# Edits to a minibinder against a bacterial methyltransferase domain protein

The target is a bacterial methyltransferase domain protein. Its site combines a largely hydrophobic surface of helices and strands with loops rich in aromatic and polar residues. The binder has 70 residues and meets this site with two helices.

Target sequence: MDPKFWPNKEAEKLRYIEHNNDVEDPRYQSFLKPIVDKVVADQKSTDKGLDYGAGPGPVVQYLLDQVGFKISLFDPFFHNHPENLKQTYDYIILTEVVEHFHSPKEEFHKLSHLLKPGGSLYILTHPYDDSINFESWYYKNDRTHTFFYTAEAFAWILNQYGFKNLEIHNRIIILKK

Starting binder sequence: MSEKKKALIELLEYLFDKYEEAKNAYKEIDNAPPGVMSQEEADRLLGIQGAKMIFLMLLISEVKDEIEKQ

Predicted complex (target, then binder):
Amino acid sequence: MDPKFWPNKEAEKLRYIEHNNDVEDPRYQSFLKPIVDKVVADQKSTDKGLDYGAGPGPVVQYLLDQVGFKISLFDPFFHNHPENLKQTYDYIILTEVVEHFHSPKEEFHKLSHLLKPGGSLYILTHPYDDSINFESWYYKNDRTHTFFYTAEAFAWILNQYGFKNLEIHNRIIILKK
Amino acid sequence: MSEKKKALIELLEYLFDKYEEAKNAYKEIDNAPPGVMSQEEADRLLGIQGAKMIFLMLLISEVKDEIEKQ
């Protein structure tokens, strides 16, 4: 196999973790530790949290539990607890979920309603779909549309979904209601 | 088809191109050979591209809805 076509190290880690389904796998823990650490730095252990789209091995819950944070889970396939969608939370964690949203507008409206005022959405995303042909979907960038370049434009669109602030902390995206 | 609807379809195509551009930039940064940039630099750039993808995803949704109203 040509080294140029090897999966990136993040995707390779995720494939190993998914096959093992082991919350104690240190490779996946290391990948998720930064978002867990950011939540621990921002929130109190008594704050109410939700891991939305937790998957079969809820590594975020495992890591948070080790430092005294309890978090609710929801995933329609692996942790289908609809009662957890009837509550509001101080924070919601999304790890590798937003890239799979079929109806992003509806999902972000739902997430905003699940947050208390002043609550935060913590997002760690990773593009996984390598099936898209790079050349067949790519246009040359010879047209000039510039209205998406400013923090004000980002704030405006997020405000339509009830979010007032965006913070980028390394690869973690934080939306504040 | 109205001129407004034609313009919105053009905008939608542009936004999809920008989404793919951000996604490809993300992959290029994530796959950079060791030593090209520090992990700190890579993580910062990945956050910027990730935020662009979320922003474009939401804006694409709004434009699709507007097209359906036409």

All structures and outcomes here are computed, not measured. Each variant is built from and compared with the incumbent, the best design so far.

## 1. Position 50

Benchmarked against the incumbent, the variant with G to S at position 50 ranks about equally for predicted binding. In helix 2, glycine only grazes target T125 and I173, whereas serine hydrogen-bonds to the first and rests against the second. The binder shifts with no net benefit, and the edit is dropped.

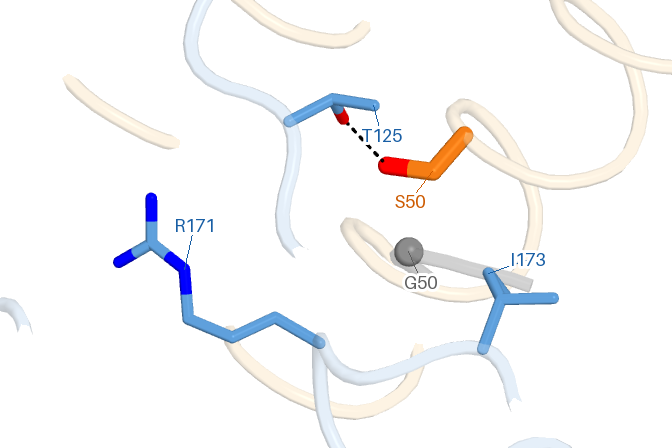
G to S at position 50, with the old residue in gray, the new in orange and target T125, R171 and I173 in blue. The close-ups each come from a single predicted structure, whose polar contacts are dashed; a bond that most other predictions lack is treated as absent in the text.

## 2. Positions 44, 61 and 65

With R to L at position 44, S to A at position 61 and D to N at position 65, predicted binding is far weaker than in the incumbent. Binder R44 and S61 make only marginal contact, but D65 forms a salt bridge with target K105 that neutral asparagine cannot keep. The variant has no reliable placement and is discarded, with no single edit identifiable as the cause.

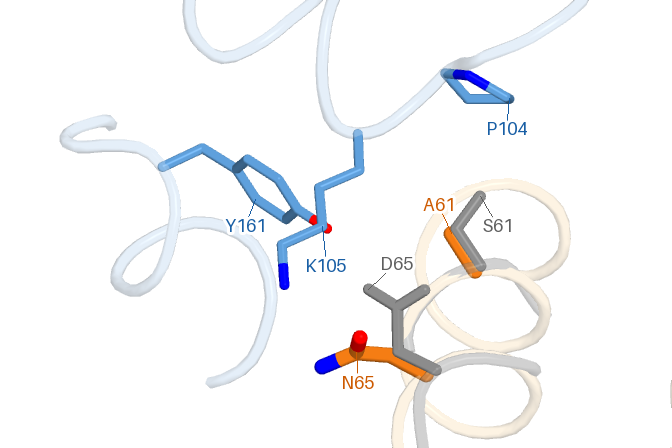
S to A at position 61 and D to N at position 65, with target P104, K105 and Y161.

## 3. Position 15

L to N at position 15 leaves the binder's modelled hold about as it was. This helix 1 leucine has no stable target partner, while asparagine hydrogen-bonds to target Y149. The bond may only repay the cost of shedding water, and the incumbent stays.

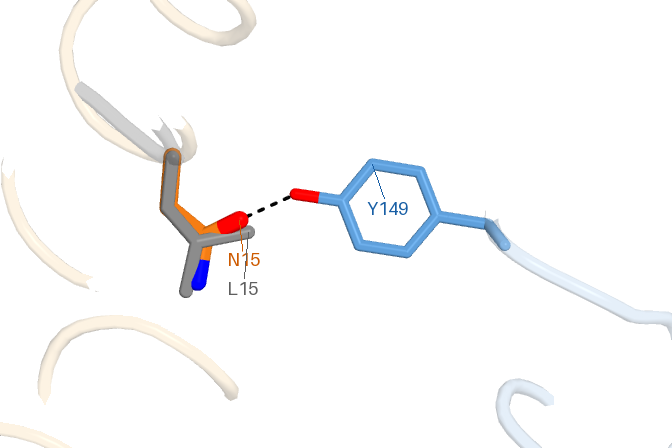
L to N at position 15 near target Y149, with the old binder superposed on the new pose.

## 4. Position 58

Introducing L to N at position 58 is expected to make binding far weaker. The helix 2 leucine sits among target P104, F108, I157 and Y161, a hydrophobic pocket that probably suits a polar amide poorly. No dependable binding mode emerges, and leucine is retained.

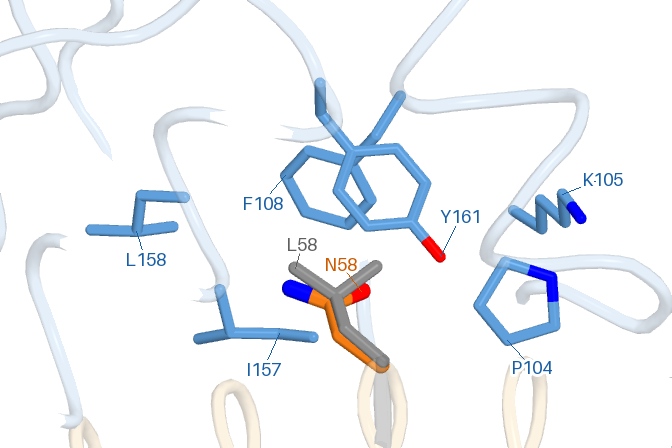
L to N at position 58, superposed on the earlier pose, with target P104, F108, I157 and Y161.

## 5. Position 55

F to L at position 55 is a predicted gain for binding. Phenylalanine lies against target F154 and I157; leucine keeps F154 and trades I157 for L158 and L166, suggesting that a smaller, branched side chain fits this surface better. Binder I9 and E13 also gain contact with target Y139. This variant becomes the incumbent.

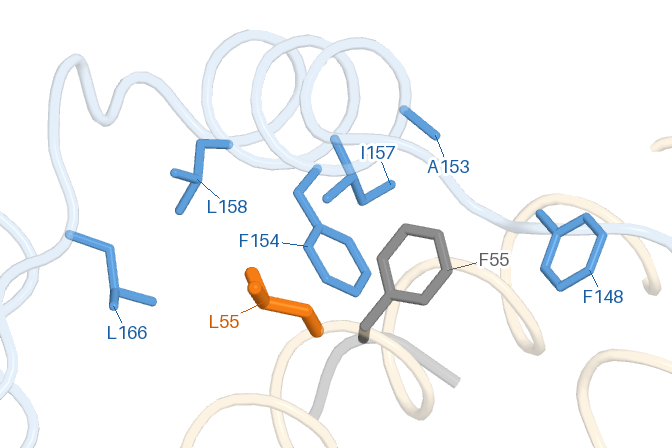
F to L at position 55, with target F154, I157, L158 and L166.

## 6. Position 58

Given L to Y at position 58, computed binding drops sharply. The variant cannot be placed with confidence, and leucine stays. Tyrosine is plausibly too bulky, or its hydroxyl too polar, for the pocket that leucine occupies between target F108 and Y161.

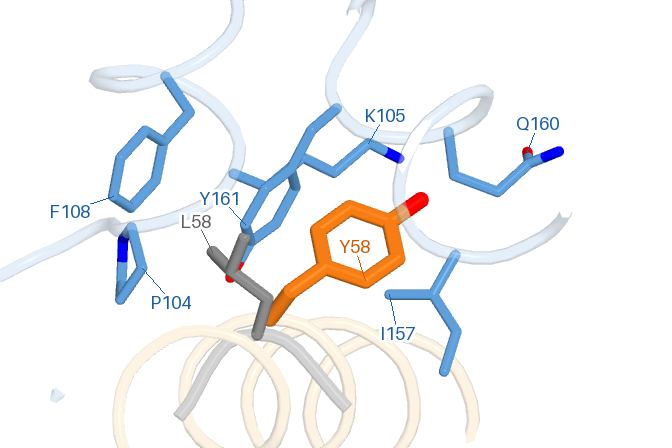
L to Y at position 58, with target P104, F108, I157 and Y161.

## 7. Positions 19, 58 and 64

The variant with Y to H at position 19, L to R at position 58 and K to H at position 64 ranks far below the incumbent for predicted binding. Beforehand, binder Y19 skims target F134 and binder K64 leans on target W137; afterwards, the pose is uncertain. A charge in the hydrophobic pocket of binder L58 is the likeliest cause, although it is not isolated. No edit is kept.

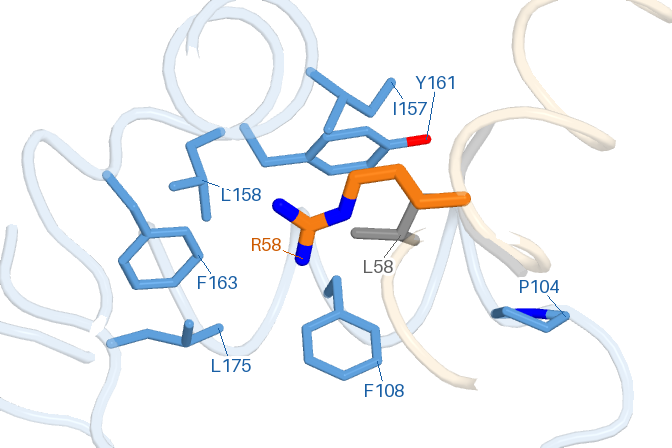
L to R at position 58, superposed on the earlier pose, with target P104, F108, I157 and Y161.

## 8. Position 9

With I to G at position 9, modelled binding is about as strong as in the incumbent. Glycine gives up isoleucine's contact with target Y139, and the pose shifts so that binder K27 meets target I132. The lost contact appears dispensable, but the edit is not adopted.

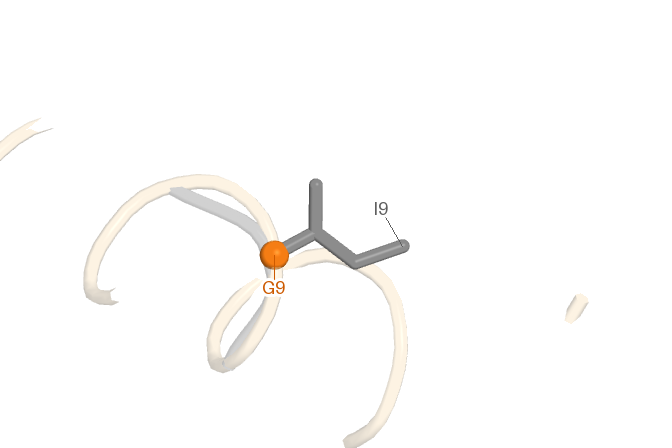
I to G at position 9, with the old binder superposed on the new pose.

## 9. Position 65

D to R at position 65 loosens the binder's predicted hold. Arginine still touches target K105, but replaces aspartate's salt bridge with neighboring positive charges. Lost attraction and added repulsion probably explain the decline, and aspartate stays.

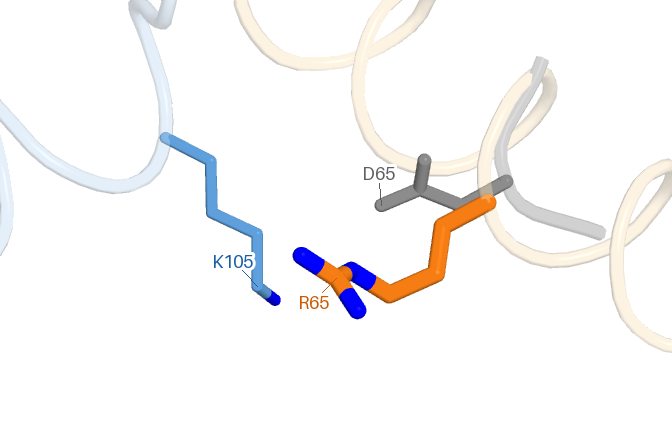
D to R at position 65, with target K105.

## 10. Position 26

Introducing Y to R at position 26 is expected to weaken binding. The helix 1 tyrosine rests on target H126 and P127 and hydrogen-bonds to target R171 and the T125 backbone. Arginine still bonds to T125, but loses the ring's packing and brings a like charge near R171. Both changes may contribute, and the edit is rejected.

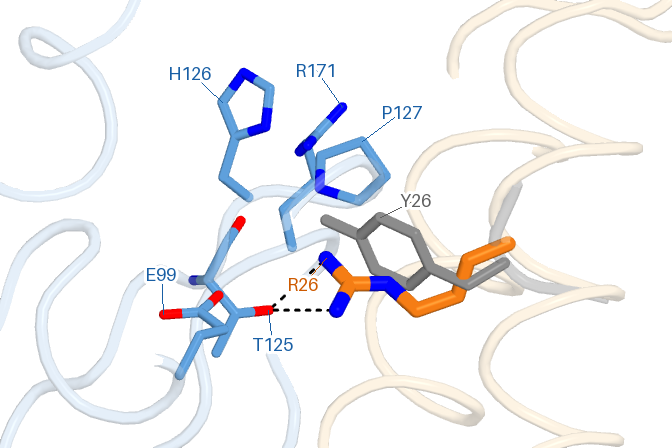
Y to R at position 26, with target T125, H126, P127 and R171.

## 11. Position 14

Y to D at position 14 is a computed gain for binding. Aspartate keeps tyrosine's packing and backbone hydrogen bond with target F147 but releases target Y149, which binder L15 now contacts. Binder Y19 also gains a hydrogen bond to target D130. The local contacts do not explain the gain, so it may come from these wider adjustments. The edit is carried forward.

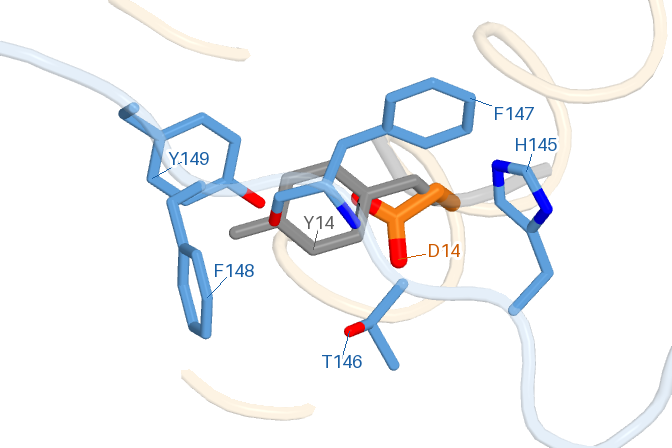
Y to D at position 14, with target F147 and Y149.

## 12. Positions 12, 50 and 57

Given L to W at position 12, G to A at position 50 and M to K at position 57, predicted binding rises. Tryptophan keeps leucine's contact with target W137 and adds F134, while alanine settles against target P127. Where methionine touches target V98 and P104, lysine instead meets target I132 and forms a salt bridge with D130. Each change is plausibly helpful, but none can be credited alone. All three enter the incumbent.

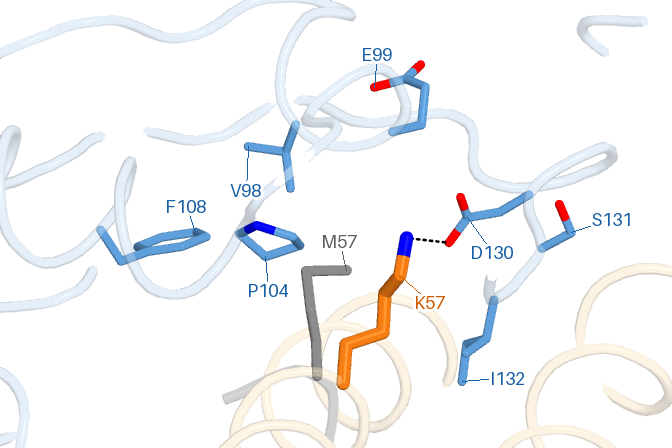
M to K at position 57, with target V98, P104, D130 and I132.

## 13. Positions 50, 53 and 54

The variant with A to L at position 50, M to K at position 53 and I to L at position 54 ranks far lower for predicted binding. Binder L50 adds contacts with target T125 and R171, and binder K53 exchanges target P127 for a salt bridge with D130. Position 54 leaves target V98, F108 and I123 for I173. The pose shifts and helix 1 loses contacts, perhaps through crowding at the center. The edits are discarded together.

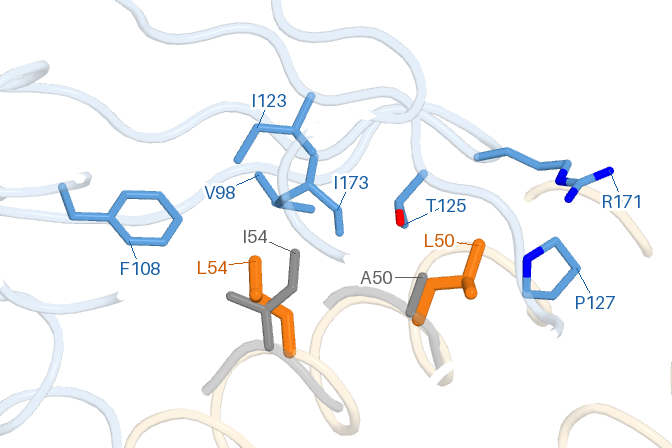
I to L at position 54 and A to L at position 50, with target F108, P127 and I173.

## 14. Position 51

With A to L at position 51, modelled binding is weaker than in the incumbent. Leucine keeps alanine's contacts with target I168 and I173 and reaches target L166, but binder L55 loses that same partner. The larger side chain may compete with its neighbor for space, and alanine stays.

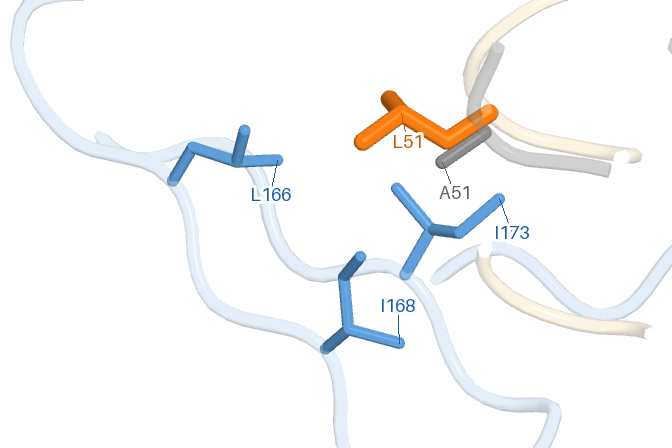
A to L at position 51, with target L166, I168 and I173.

## 15. Positions 14, 53 and 64

D to E at position 14, M to Q at position 53 and K to R at position 64 leave the predicted hold far looser. In the incumbent, binder D14 now forms a salt bridge with target R143 and touches F147; glutamate merely brushes target Y149. Glutamine preserves contact with target P127, while arginine loses target W137. Conserving charge seems insufficient, although the effects cannot be separated. None of the edits is kept.

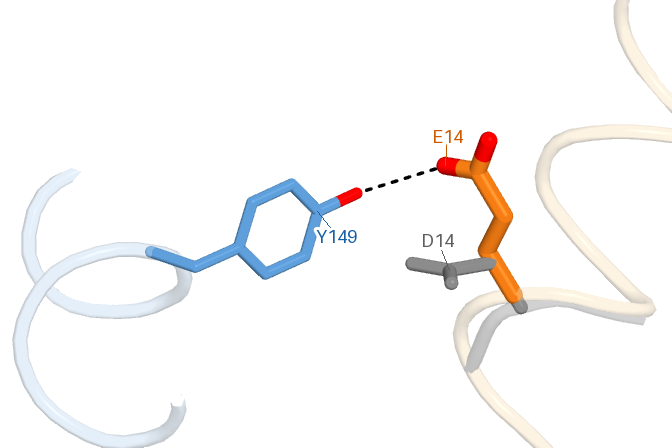
D to E at position 14 near target Y149, with the old binder superposed on the new pose.

## 16. Position 59

Introducing L to M at position 59 is expected to weaken binding. Methionine keeps target F154 and I157 but exchanges W156 for A153, and binder E10 and D14 lose loop contacts. Branched leucine may seat helix 2 better than flexible methionine, and it is retained.

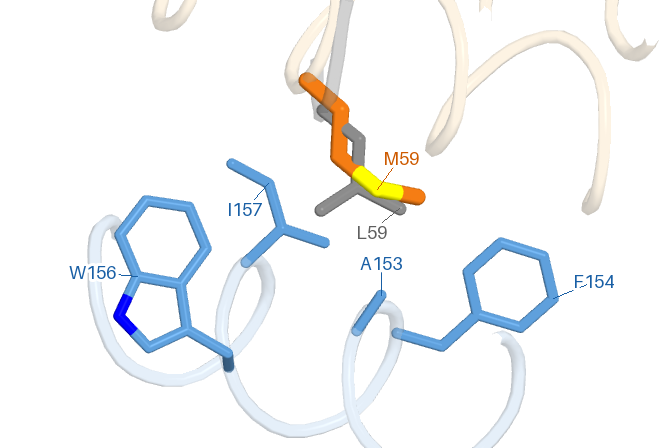
L to M at position 59, with target A153, F154, W156 and I157.

## What the target wants from a binder

The best design is variant 12, whose predicted binding is far better than the start's and whose interface is confidently modelled. Its new residues are W12, D14, A50, L55 and K57.

Final binder sequence: MSEKKKALIELWEDLFDKYEEAKNAYKEIDNAPPGVMSQEEADRLLGIQAAKMILLKLLISEVKDEIEKQ

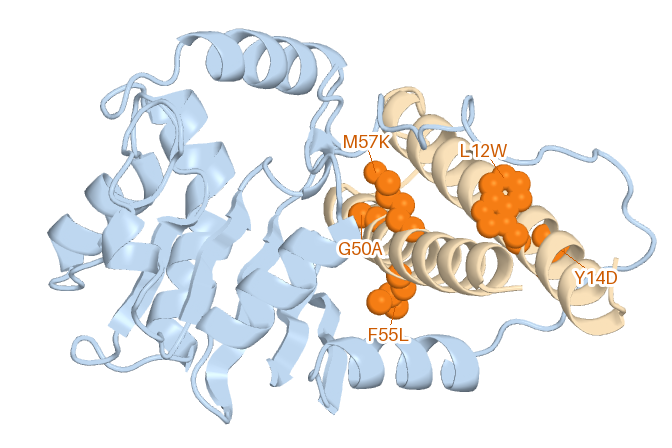
The final complex, with the target in pale blue, the binder in pale orange and side chains that differ from the start as orange spheres.

The predictions favor an aliphatic face on binder helix 2, with I54, L55, L58 and L59 against the surface around target F108, F154 and I157, and a small residue at binder position 51. Leucine at position 58 appears especially important, since every variant replacing it fares far worse. On helix 1, they favor binder Y26 against target H126 and P127.

Around this core, the predictions favor complementary charges: binder D65 with target K105, and binder D14 with target R143. Binder K57 beside target D130, the aromatic W12 and the small A50 are supported only as a group. The predictions argue against polar or bulky residues at position 58, extra bulk at position 51, and positive charges beside target K105 or R171.